Mutating a nanobody against Sandaracinus amylolyticus thioredoxin

Target, thioredoxin from Sandaracinus amylolyticus: MTKHLISVDDLGFDVDVLGSELPVLVEATSRWCGPCRAQHVILERIAAQLAGRVRVVLLDIEQAPVTTVRLGIRGTPTIMLFAGGREIARQTGLTPETIVRRMIEPALAA

Starting nanobody, numbered sequentially along the chain: QVQLQESGGGLVQAGGSLRLSCAASGRNFTIGVMGWFRQAPGKEREFVAAVRLDDGKTYNADSVKGRFTISRDNAKNTVSLQMNSLKPEDTAVYYCAARVRVYGTTAPKVYWGQGTQVTVSS

This is the structural model for those sequences.
């Protein structure tokens, strides 16, 4: 049940994630990732609730191999928060909504 | 379908300049973003610069900010990278990349060139 989370590729990472004026929450995902379906539901809810304050995107590790290696992604899902062109938080594995929101809070407080 | 060809690499002394070019060829496509990556021996490929073709906004890696300038020529589907104040640590193979939507496909893809060597000597 995926709504409208946008995928980024190896060019889109630097342009749309690191170059974003808003904080960007990135989920590293793949088609072979069972838990990612549950993670997508959580992230779609957050994207809807924080529209205009946080961007939420998917990084398909098979479609963005340069970025996958660059970020040291070792498993999916992996949830990463970027702000000001830098990664500021990361959680590996299926991450509950409460923890994802806690990750985001420092970027929203500024 | 779509091919990217880099040119302009070579040997230059530290402090010098080079201009790289990348031309996209093929039929029935549009390009949303073009850019440059580089890979030094034993290191991973890293982003250098990109430009969005719709509004011309540019993006530069911190390591090249103020020294490298990306520009585009939409009429020729070409992007150029002006590299000034070159340092030995800029030595790498430089790869052109483009986000291309081919007519009749549902999603754009990133296409890569073969790379061009840039060597900066002390």
């Amino acid at each position: 049940m995926t709504k409208h989370l946008i995928s980024v590729d190896d060019l889109g990472f630097d342009v749309d994630v690191l170059g974003s004026e808003l904080p960007v929450l990135v989920e590293a995902t793949s088609r072979w990732c069972g838990p990612c379906r549950a993670q997508h539901v959580i992230l779609e809810r957050i994207a809807a609730q924080l529209a205009g304050r946080v961007r939420v995107v998917l990084l398909d590790i098979e479609q963005a191999p340069v970025t996958t290696v660059r970020l040291g992604i070792r498993g999916t899902p992996t949830i990463m928060l970027f702000a000001g062109g830098r990664e500021i938080a990361r959680q590996t594995g299926l991450t509950p909504e409460t923890i994802v929101r806690r990750m985001i809070e420092p970027a929203l407080a500024a | 379908q779509v091919q990217l060809q880099e040119s302009g690499g070579g040997l230059v002394q530290a402090g010098g300049s080079l201009r790289l070019s990348c031309a996209a060829s093929g039929r029935n496509f549009t390009i949303g973003v073009m850019g440059w990556f580089r890979q030094a021996p034993g290191k991973e490929r890293e982003f250098v610069a990109a430009v969005r073709l719709d509004d011309g906004k540019t993006y530069n890696a911190d390591s090249v900010k103020g020294r490298f300038t990306i520009s585009r020529d939409n009429a020729k589907n070409t992007v150029s990278l002006q590299m000034n104040s070159l340092k030995p640590e800029d030595t790498a193979v430089y790869y052109c990349a483009a986000r291309v939507r081919v007519y009749g496909t549902t999603a754009p893809k990133v296409y890569w060139g073969q790379g061009t060597q840039v060597t900066v000597s002390s």

All structures and outcomes here are computed predictions, not laboratory measurements.

Round 1 changes the binder by G35→F/R99→Y. The predicted result is impaired binding. In the starting design, G35 of CDR1 only grazes target L11, while R99 of CDR3 forms salt bridges with target D9 and D16. The variant adopts a different pose, with F35 against target V66 and V69 and Y99 against P65 and V69. Tyrosine cannot replace arginine's charge, and a ring may not fit where glycine was, so either could drive the shift. The starting design remains the incumbent.

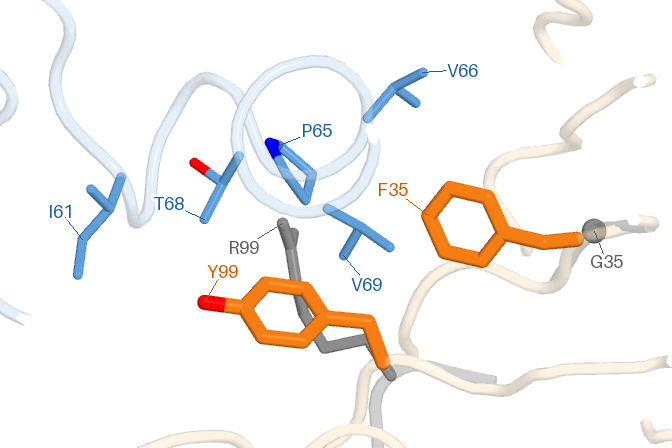
G35→F/R99→Y near target P65, V66 and V69, with the old binder overlaid on the new pose, old side chains in gray, new ones in orange and target residues in blue. Each close-up shows one of several predicted models, with close polar atoms joined by dashes; the text follows the consensus of the predictions, so the two can differ.

In round 2, the T30→I/G32→D variant shows essentially unchanged predicted binding. Neither CDR1 position holds a lasting contact with the target, before or after, so the added hydrophobic bulk and negative charge have no evident partner. The incumbent stays.

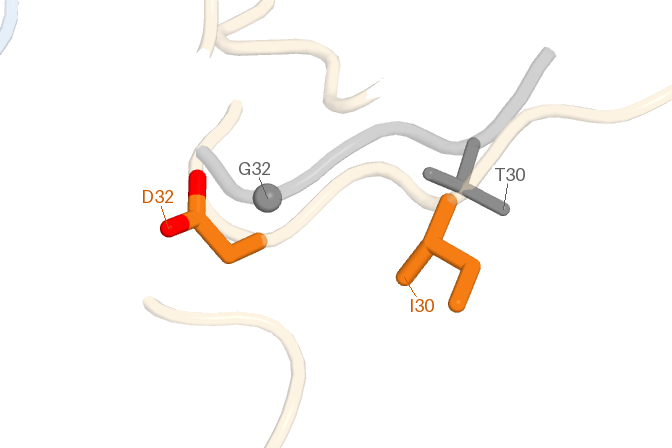
T30→I/G32→D, with no target residue near enough to draw.

In round 3, the R99→L/V110→L variant is predicted to engage the target far less strongly than the incumbent. The model cannot place it reliably. Both positions are in CDR3, where R99 pairs with target D9 and D16 and V110 rests against D9 and L11. Removing a positive charge from this acidic patch is a plausible cause, though the round does not separate the mutations. Neither is kept.

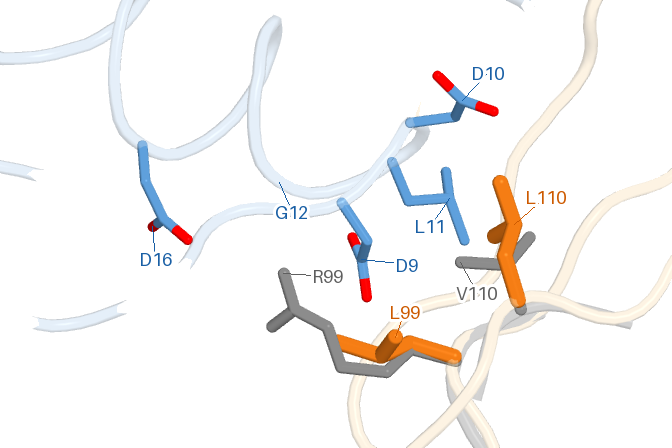
R99→L/V110→L overlaid on the incumbent's pose, near target D9, D10, L11 and D16.

Round 4 introduces V33→I/R52→K, and predicted binding is enhanced. In CDR1, I33 lies against target L11 as valine did. In CDR2, K52 takes over arginine's contact with target V15. Both target residues are hydrophobic and helical. A slightly larger branched side chain and a slimmer basic one may fit them more closely, but the partners are unchanged and neither mutation can be credited alone. This variant becomes the incumbent.

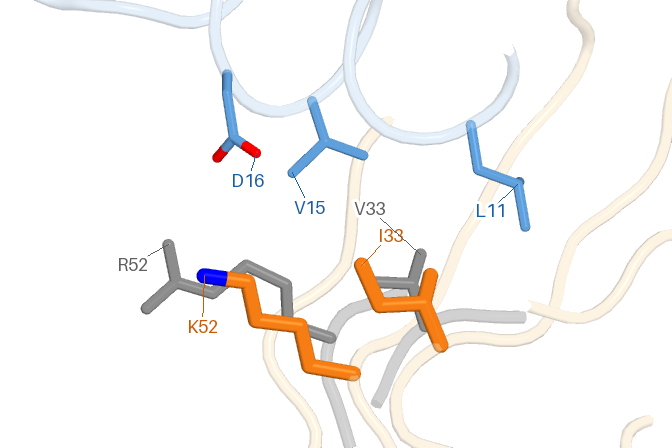
V33→I/R52→K beside target L11, V15 and D16.

Round 5 applies R99→L/V110→L to the new incumbent, and the variant shows poorer predicted binding. This time it settles into a different pose. The salt bridge from R99 to target D9 is gone, and L99 lies against V66, V69 and R70. L110 merely brushes V66, whereas V110 sat on D9 and L11. As in round 1, an uncharged residue at 99 ends up by the helix carrying V69, which suggests that arginine helps fix the binder's orientation. The pair is discarded.

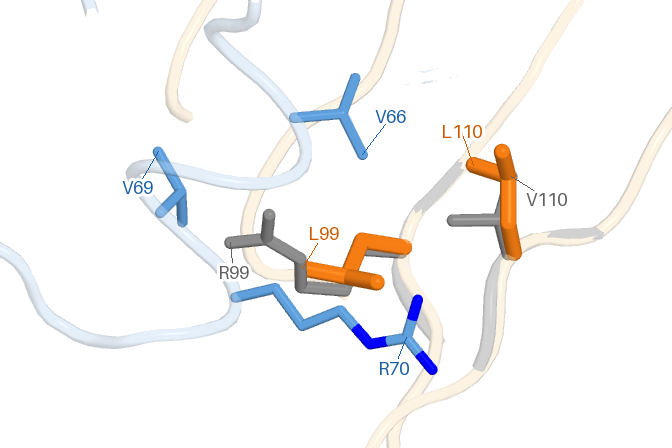
R99→L/V110→L near target V66, V69 and R70, with the old binder overlaid on the new pose.

In round 6, the A97→Y/A98→L/K109→N variant is expected to bind far more weakly than the incumbent. No dependable pose emerges. Of these CDR3 residues, A97 sits against target L11, A98 touches it lightly, and K109 has no stable partner. Replacing both alanines with large side chains may crowd L11 or distort the base of the loop, although K109→N could also contribute. The incumbent stands.

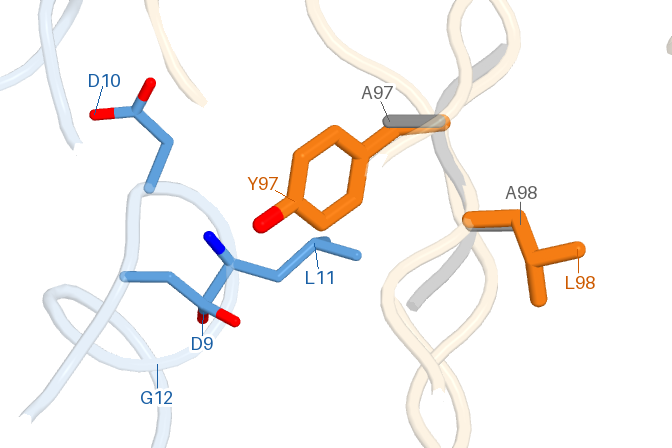
A97→Y/A98→L overlaid on the incumbent's pose, near target D9, D10, L11 and G12.

Round 7 brings in G32→V/V110→L, and the prediction is enhanced binding. Position 32 stays clear of the target. L110 keeps valine's contacts with target D9 and L11 and extends to D10, while binder A97 loses its close contact with L11. Leucine's longer reach is a plausible benefit, though an indirect effect of V32 on CDR1 cannot be excluded. Since leucine is accepted here with arginine still at 99, R99→L looks the likelier liability in rounds 3 and 5. Both mutations join the incumbent.

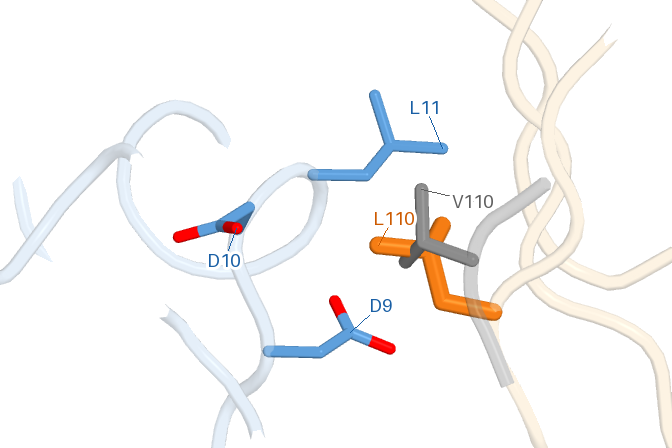
V110→L beside target D9, D10 and L11.

In round 8, the V102→F/T106→E variant shows much the same predicted binding. Both CDR3 positions lack persistent target contacts in either form, so neither the ring nor the acid adds to the interface. Framework residue F37 loses a contact with target D10, at no apparent net cost. The mutations are not retained.

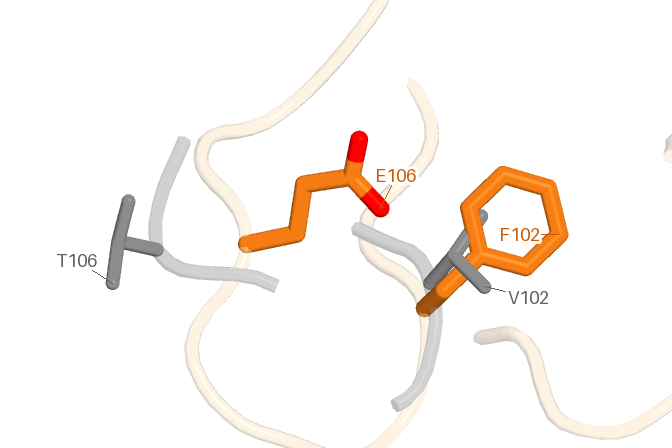
V102→F/T106→E, with no target residue close enough to show.

In round 9, the D54→A/K57→R/T106→E variant is modelled to bind about as strongly as the incumbent. In CDR2, K57 only skims target G19 and E21, whereas R57 forms a salt bridge with E21. Positions 54 and 106 remain out of contact. The new ion pair brings no net gain, perhaps because water competes for charges on a loop at the edge of the site. The incumbent is unchanged.

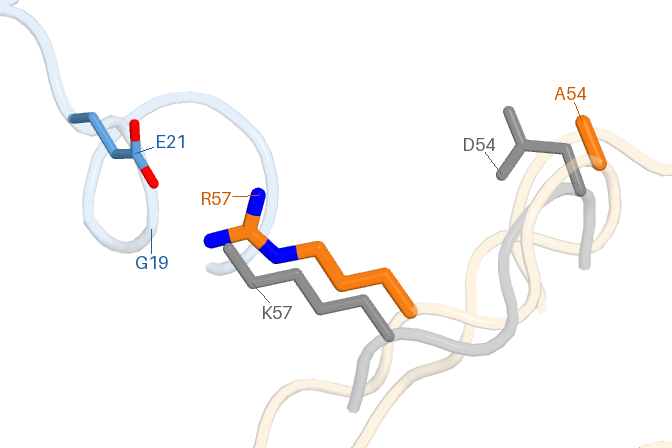
K57→R and D54→A, with target G19 and E21.

Round 10 changes the binder by K57→S/R99→A/L110→D. Severely impaired binding is predicted, and the complex has no trustworthy arrangement. S57 gives up a faint contact with target G19 and E21, and A99 cannot form the salt bridges to D9 and D16. D110 puts an acid where leucine lay against D9, D10 and L11. Together they make the binder more negative opposite an acidic surface, a likely source of repulsion. None is kept.

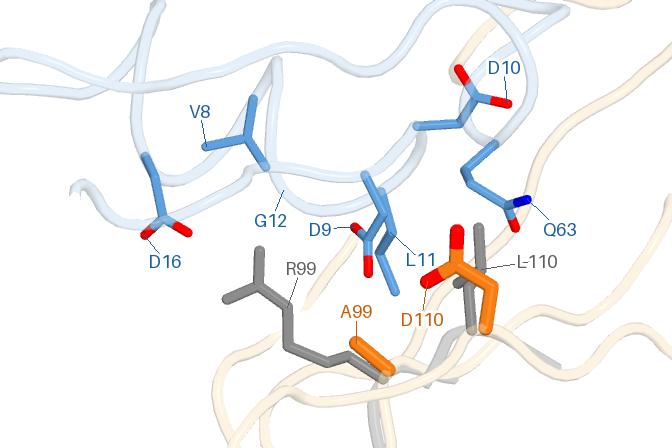
R99→A/L110→D overlaid on the incumbent's pose, near target D9, D10, L11 and D16.

In round 11, the I33→Y/A98→D variant shows poorer predicted binding. Y33 keeps isoleucine's contacts with target L11 and V15, reaches G12 and hydrogen bonds to D16. D98, like alanine, just grazes L11. Binder F47 gains contact with L11, and R99 lies closer against D9 but loses its salt bridge to D16. Tyrosine may displace arginine from D16, or the new aspartate may be unfavorable so near a hydrophobic residue. The added contacts evidently do not compensate, and the incumbent stays.

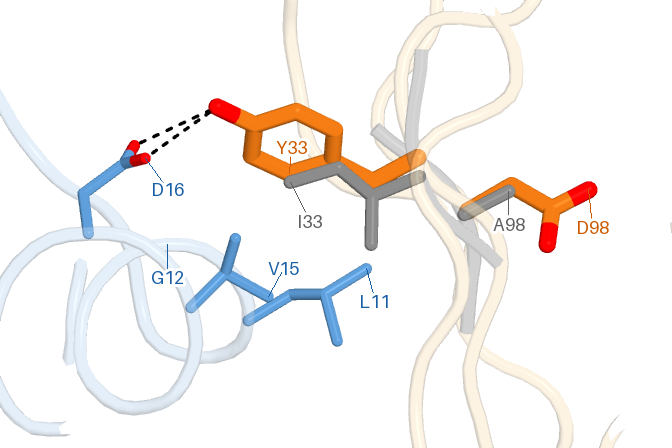
I33→Y/A98→D beside target L11, G12, V15 and D16.

In round 12, the A97→M/R99→P variant is predicted to hold the target far less well than the incumbent. Its placement is too uncertain to read contacts from. Methionine adds bulk where A97 lightly touches target L11. Proline removes the charge that pairs with D9 and D16, and it also restricts the CDR3 backbone. Either could be disruptive, and both are dropped.

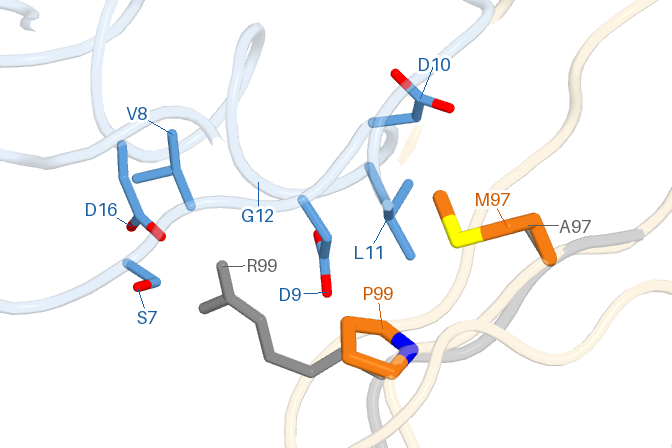
A97→M/R99→P overlaid on the incumbent's pose, near target D9, L11 and D16.

Round 13 introduces D54→A/T106→E/P108→Y, and predicted binding improves. None of these positions makes a sustained target contact, before or after, but the surrounding residues rearrange. Binder K52 gains a salt bridge to target D16, and K57 gains one to E21. R99 lets go of D16, keeps D9 and hydrogen bonds to the backbone of S7. Removing the acid at 54 may free the nearby lysines, and replacing proline may let CDR3 settle differently. D54→A and T106→E gave no net gain alongside K57→R in round 9, which points toward P108→Y without isolating it. All three pass into the incumbent.

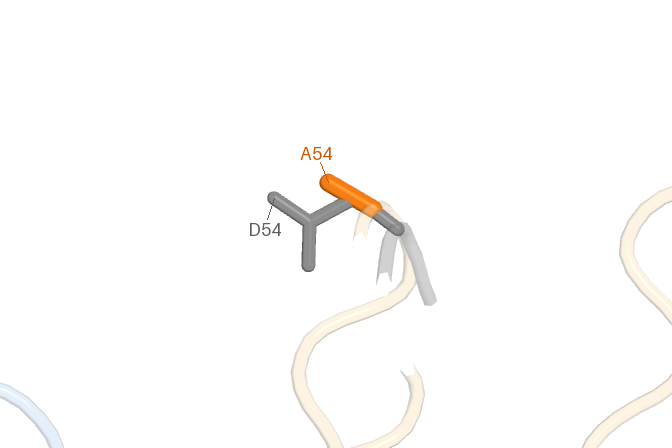
D54→A, with no target residue within drawing distance.

In round 14, the Y59→W/R99→V variant shows much poorer predicted binding. The model finds no convincing way to dock it. Y59 of CDR2 lies against target V15 and G19, where tryptophan may be too large. Valine at 99 can supply neither the salt bridge to D9 nor arginine's side-chain hydrogen bonding near S7. The result fits the earlier replacements of R99, but the share due to W59 is unknown. The incumbent stands.

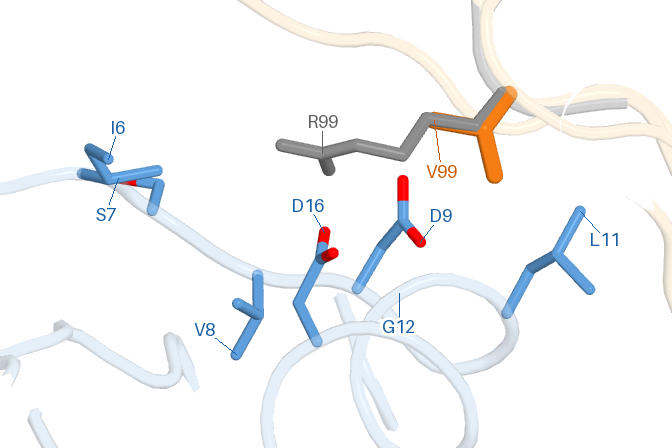
R99→V overlaid on the incumbent's pose, near target S7, D9, L11 and D16.

In round 15, the T30→P/M34→F variant is expected to engage the target about as well as the incumbent. Position 30 again has no partner, and F34 brushes target L11 just as methionine did. The ring adds no close contact, possibly because this CDR1 side chain points into the nanobody. Neither mutation is carried forward.

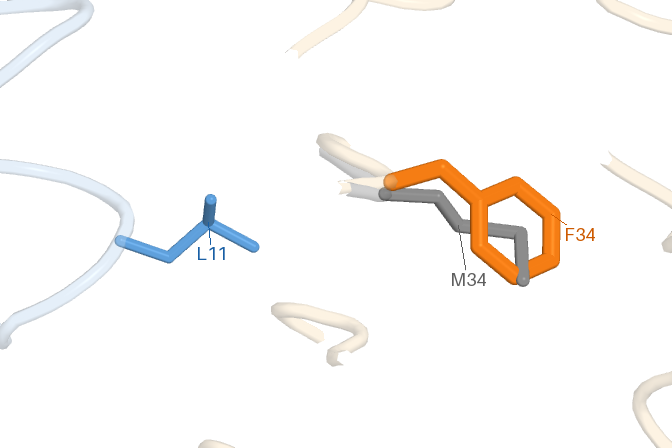
M34→F beside target L11.

Round 16 changes the binder by T30→P/K57→R/T105→Y, with no net effect on predicted binding. R57 preserves lysine's salt bridge to target E21, so either basic residue seems to serve. P30 stays out of contact. In CDR3, Y105 newly grazes target H4 and E106 comes to rest against I6, but these peripheral contacts bring no evident benefit. The incumbent is retained.

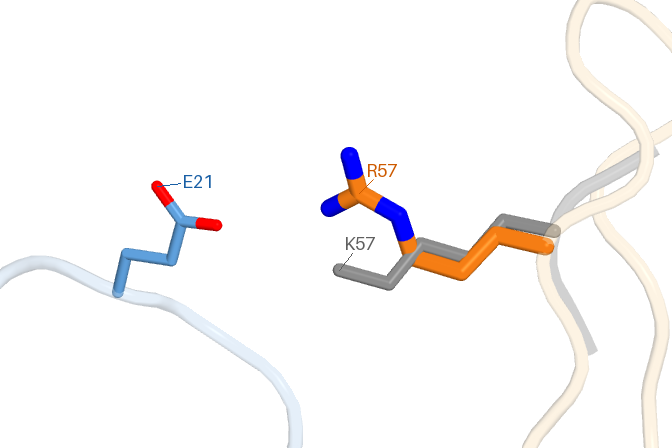
K57→R beside target E21.

In round 17, the A50→W/L110→N variant shows far weaker predicted binding and cannot be positioned with confidence. A50 of CDR2 lies just within reach of target L11 and V15, probably leaving little room for tryptophan. Asparagine substitutes a polar amide for the leucine that covers D9, D10 and L11. Crowding and lost hydrophobic contact are both plausible, and the pair is discarded.

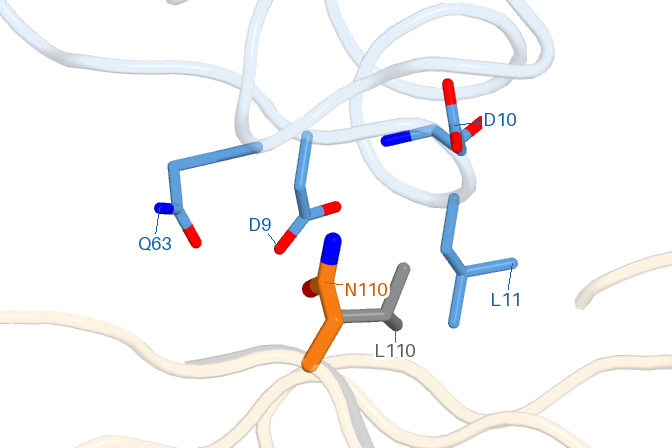
L110→N overlaid on the incumbent's pose, near target D9, D10 and L11.

In round 18, the Y59→H/L110→K variant is predicted to bind much less strongly than the incumbent. H59 keeps target V15 but trades G19 for D14 and L18. K110 forms a salt bridge with D10 in place of leucine's contacts with D9, D10 and L11. Binder A97 regains L11, while I33 loses V15 and K57 loses its bridge to E21. A complementary charge apparently does not make up for the disturbed packing, though the two mutations are not separated. Neither is kept.

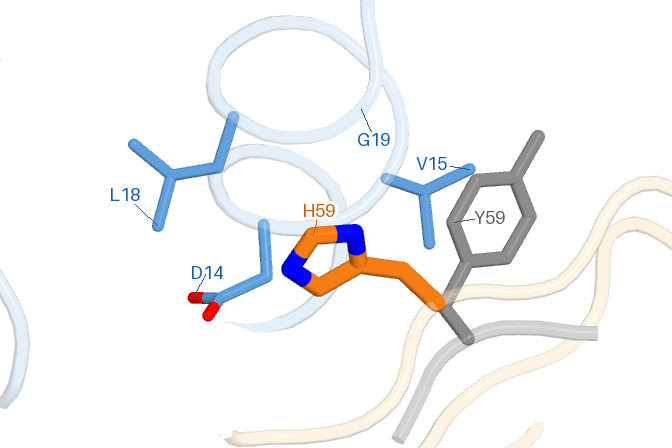
Y59→H beside target D14, V15, L18 and G19.

The best design overall is the one from round 13, carrying G32→V/V33→I/R52→K/D54→A/T106→E/P108→Y/V110→L. It is predicted to bind far better than the starting nanobody, and its interface is modelled with confidence.

Final nanobody: QVQLQESGGGLVQAGGSLRLSCAASGRNFTIVIMGWFRQAPGKEREFVAAVKLADGKTYNADSVKGRFTISRDNAKNTVSLQMNSLKPEDTAVYYCAARVRVYGTEAYKLYWGQGTQVTVSS

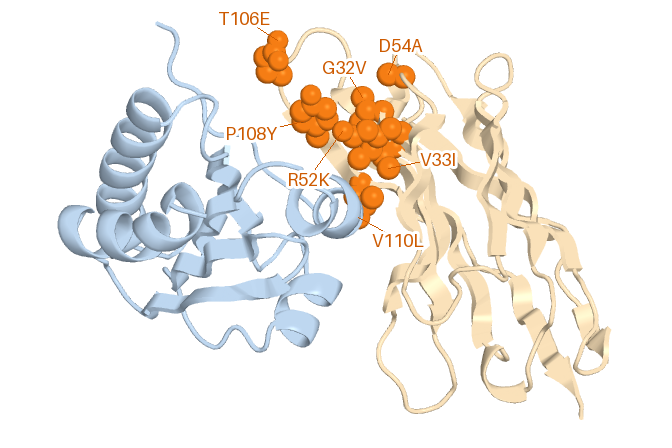
The final complex, with the target in pale blue, the binder in pale orange and the side chains that differ from the start as orange spheres.

The predictions favor a binder that covers the target's hydrophobic L11 and V15 with moderately sized nonpolar side chains. Binder I33 meets both, L110 spans D9, D10 and L11, and Y59 lies over V15 and G19. The framework completes the surface, with F37 against target D10, L11 and V66, F47 against D14, R45 against V66 and E44 against V69.

Around that core, the predictions favor positive charges facing the target's acids: R99 at D9, with a hydrogen bond to the S7 backbone, K52 at D16, and lysine or arginine at 57 beside E21. Arginine at 99 looks especially worth keeping, since every variant that replaces it loses predicted binding, although each also carries another mutation.

The predictions disfavor variants with polar or charged residues at 110, bulk at the small positions 35, 50, 97 and 98, an acid at 98 paired with tyrosine at 33, or other rings in place of Y59, all judged from combined mutations. Changes away from the interface mostly make little computed difference, but round 13 suggests that they can help by repositioning the residues that do touch the target. An extra salt bridge or hydrogen bond is not by itself a sign of better predicted binding.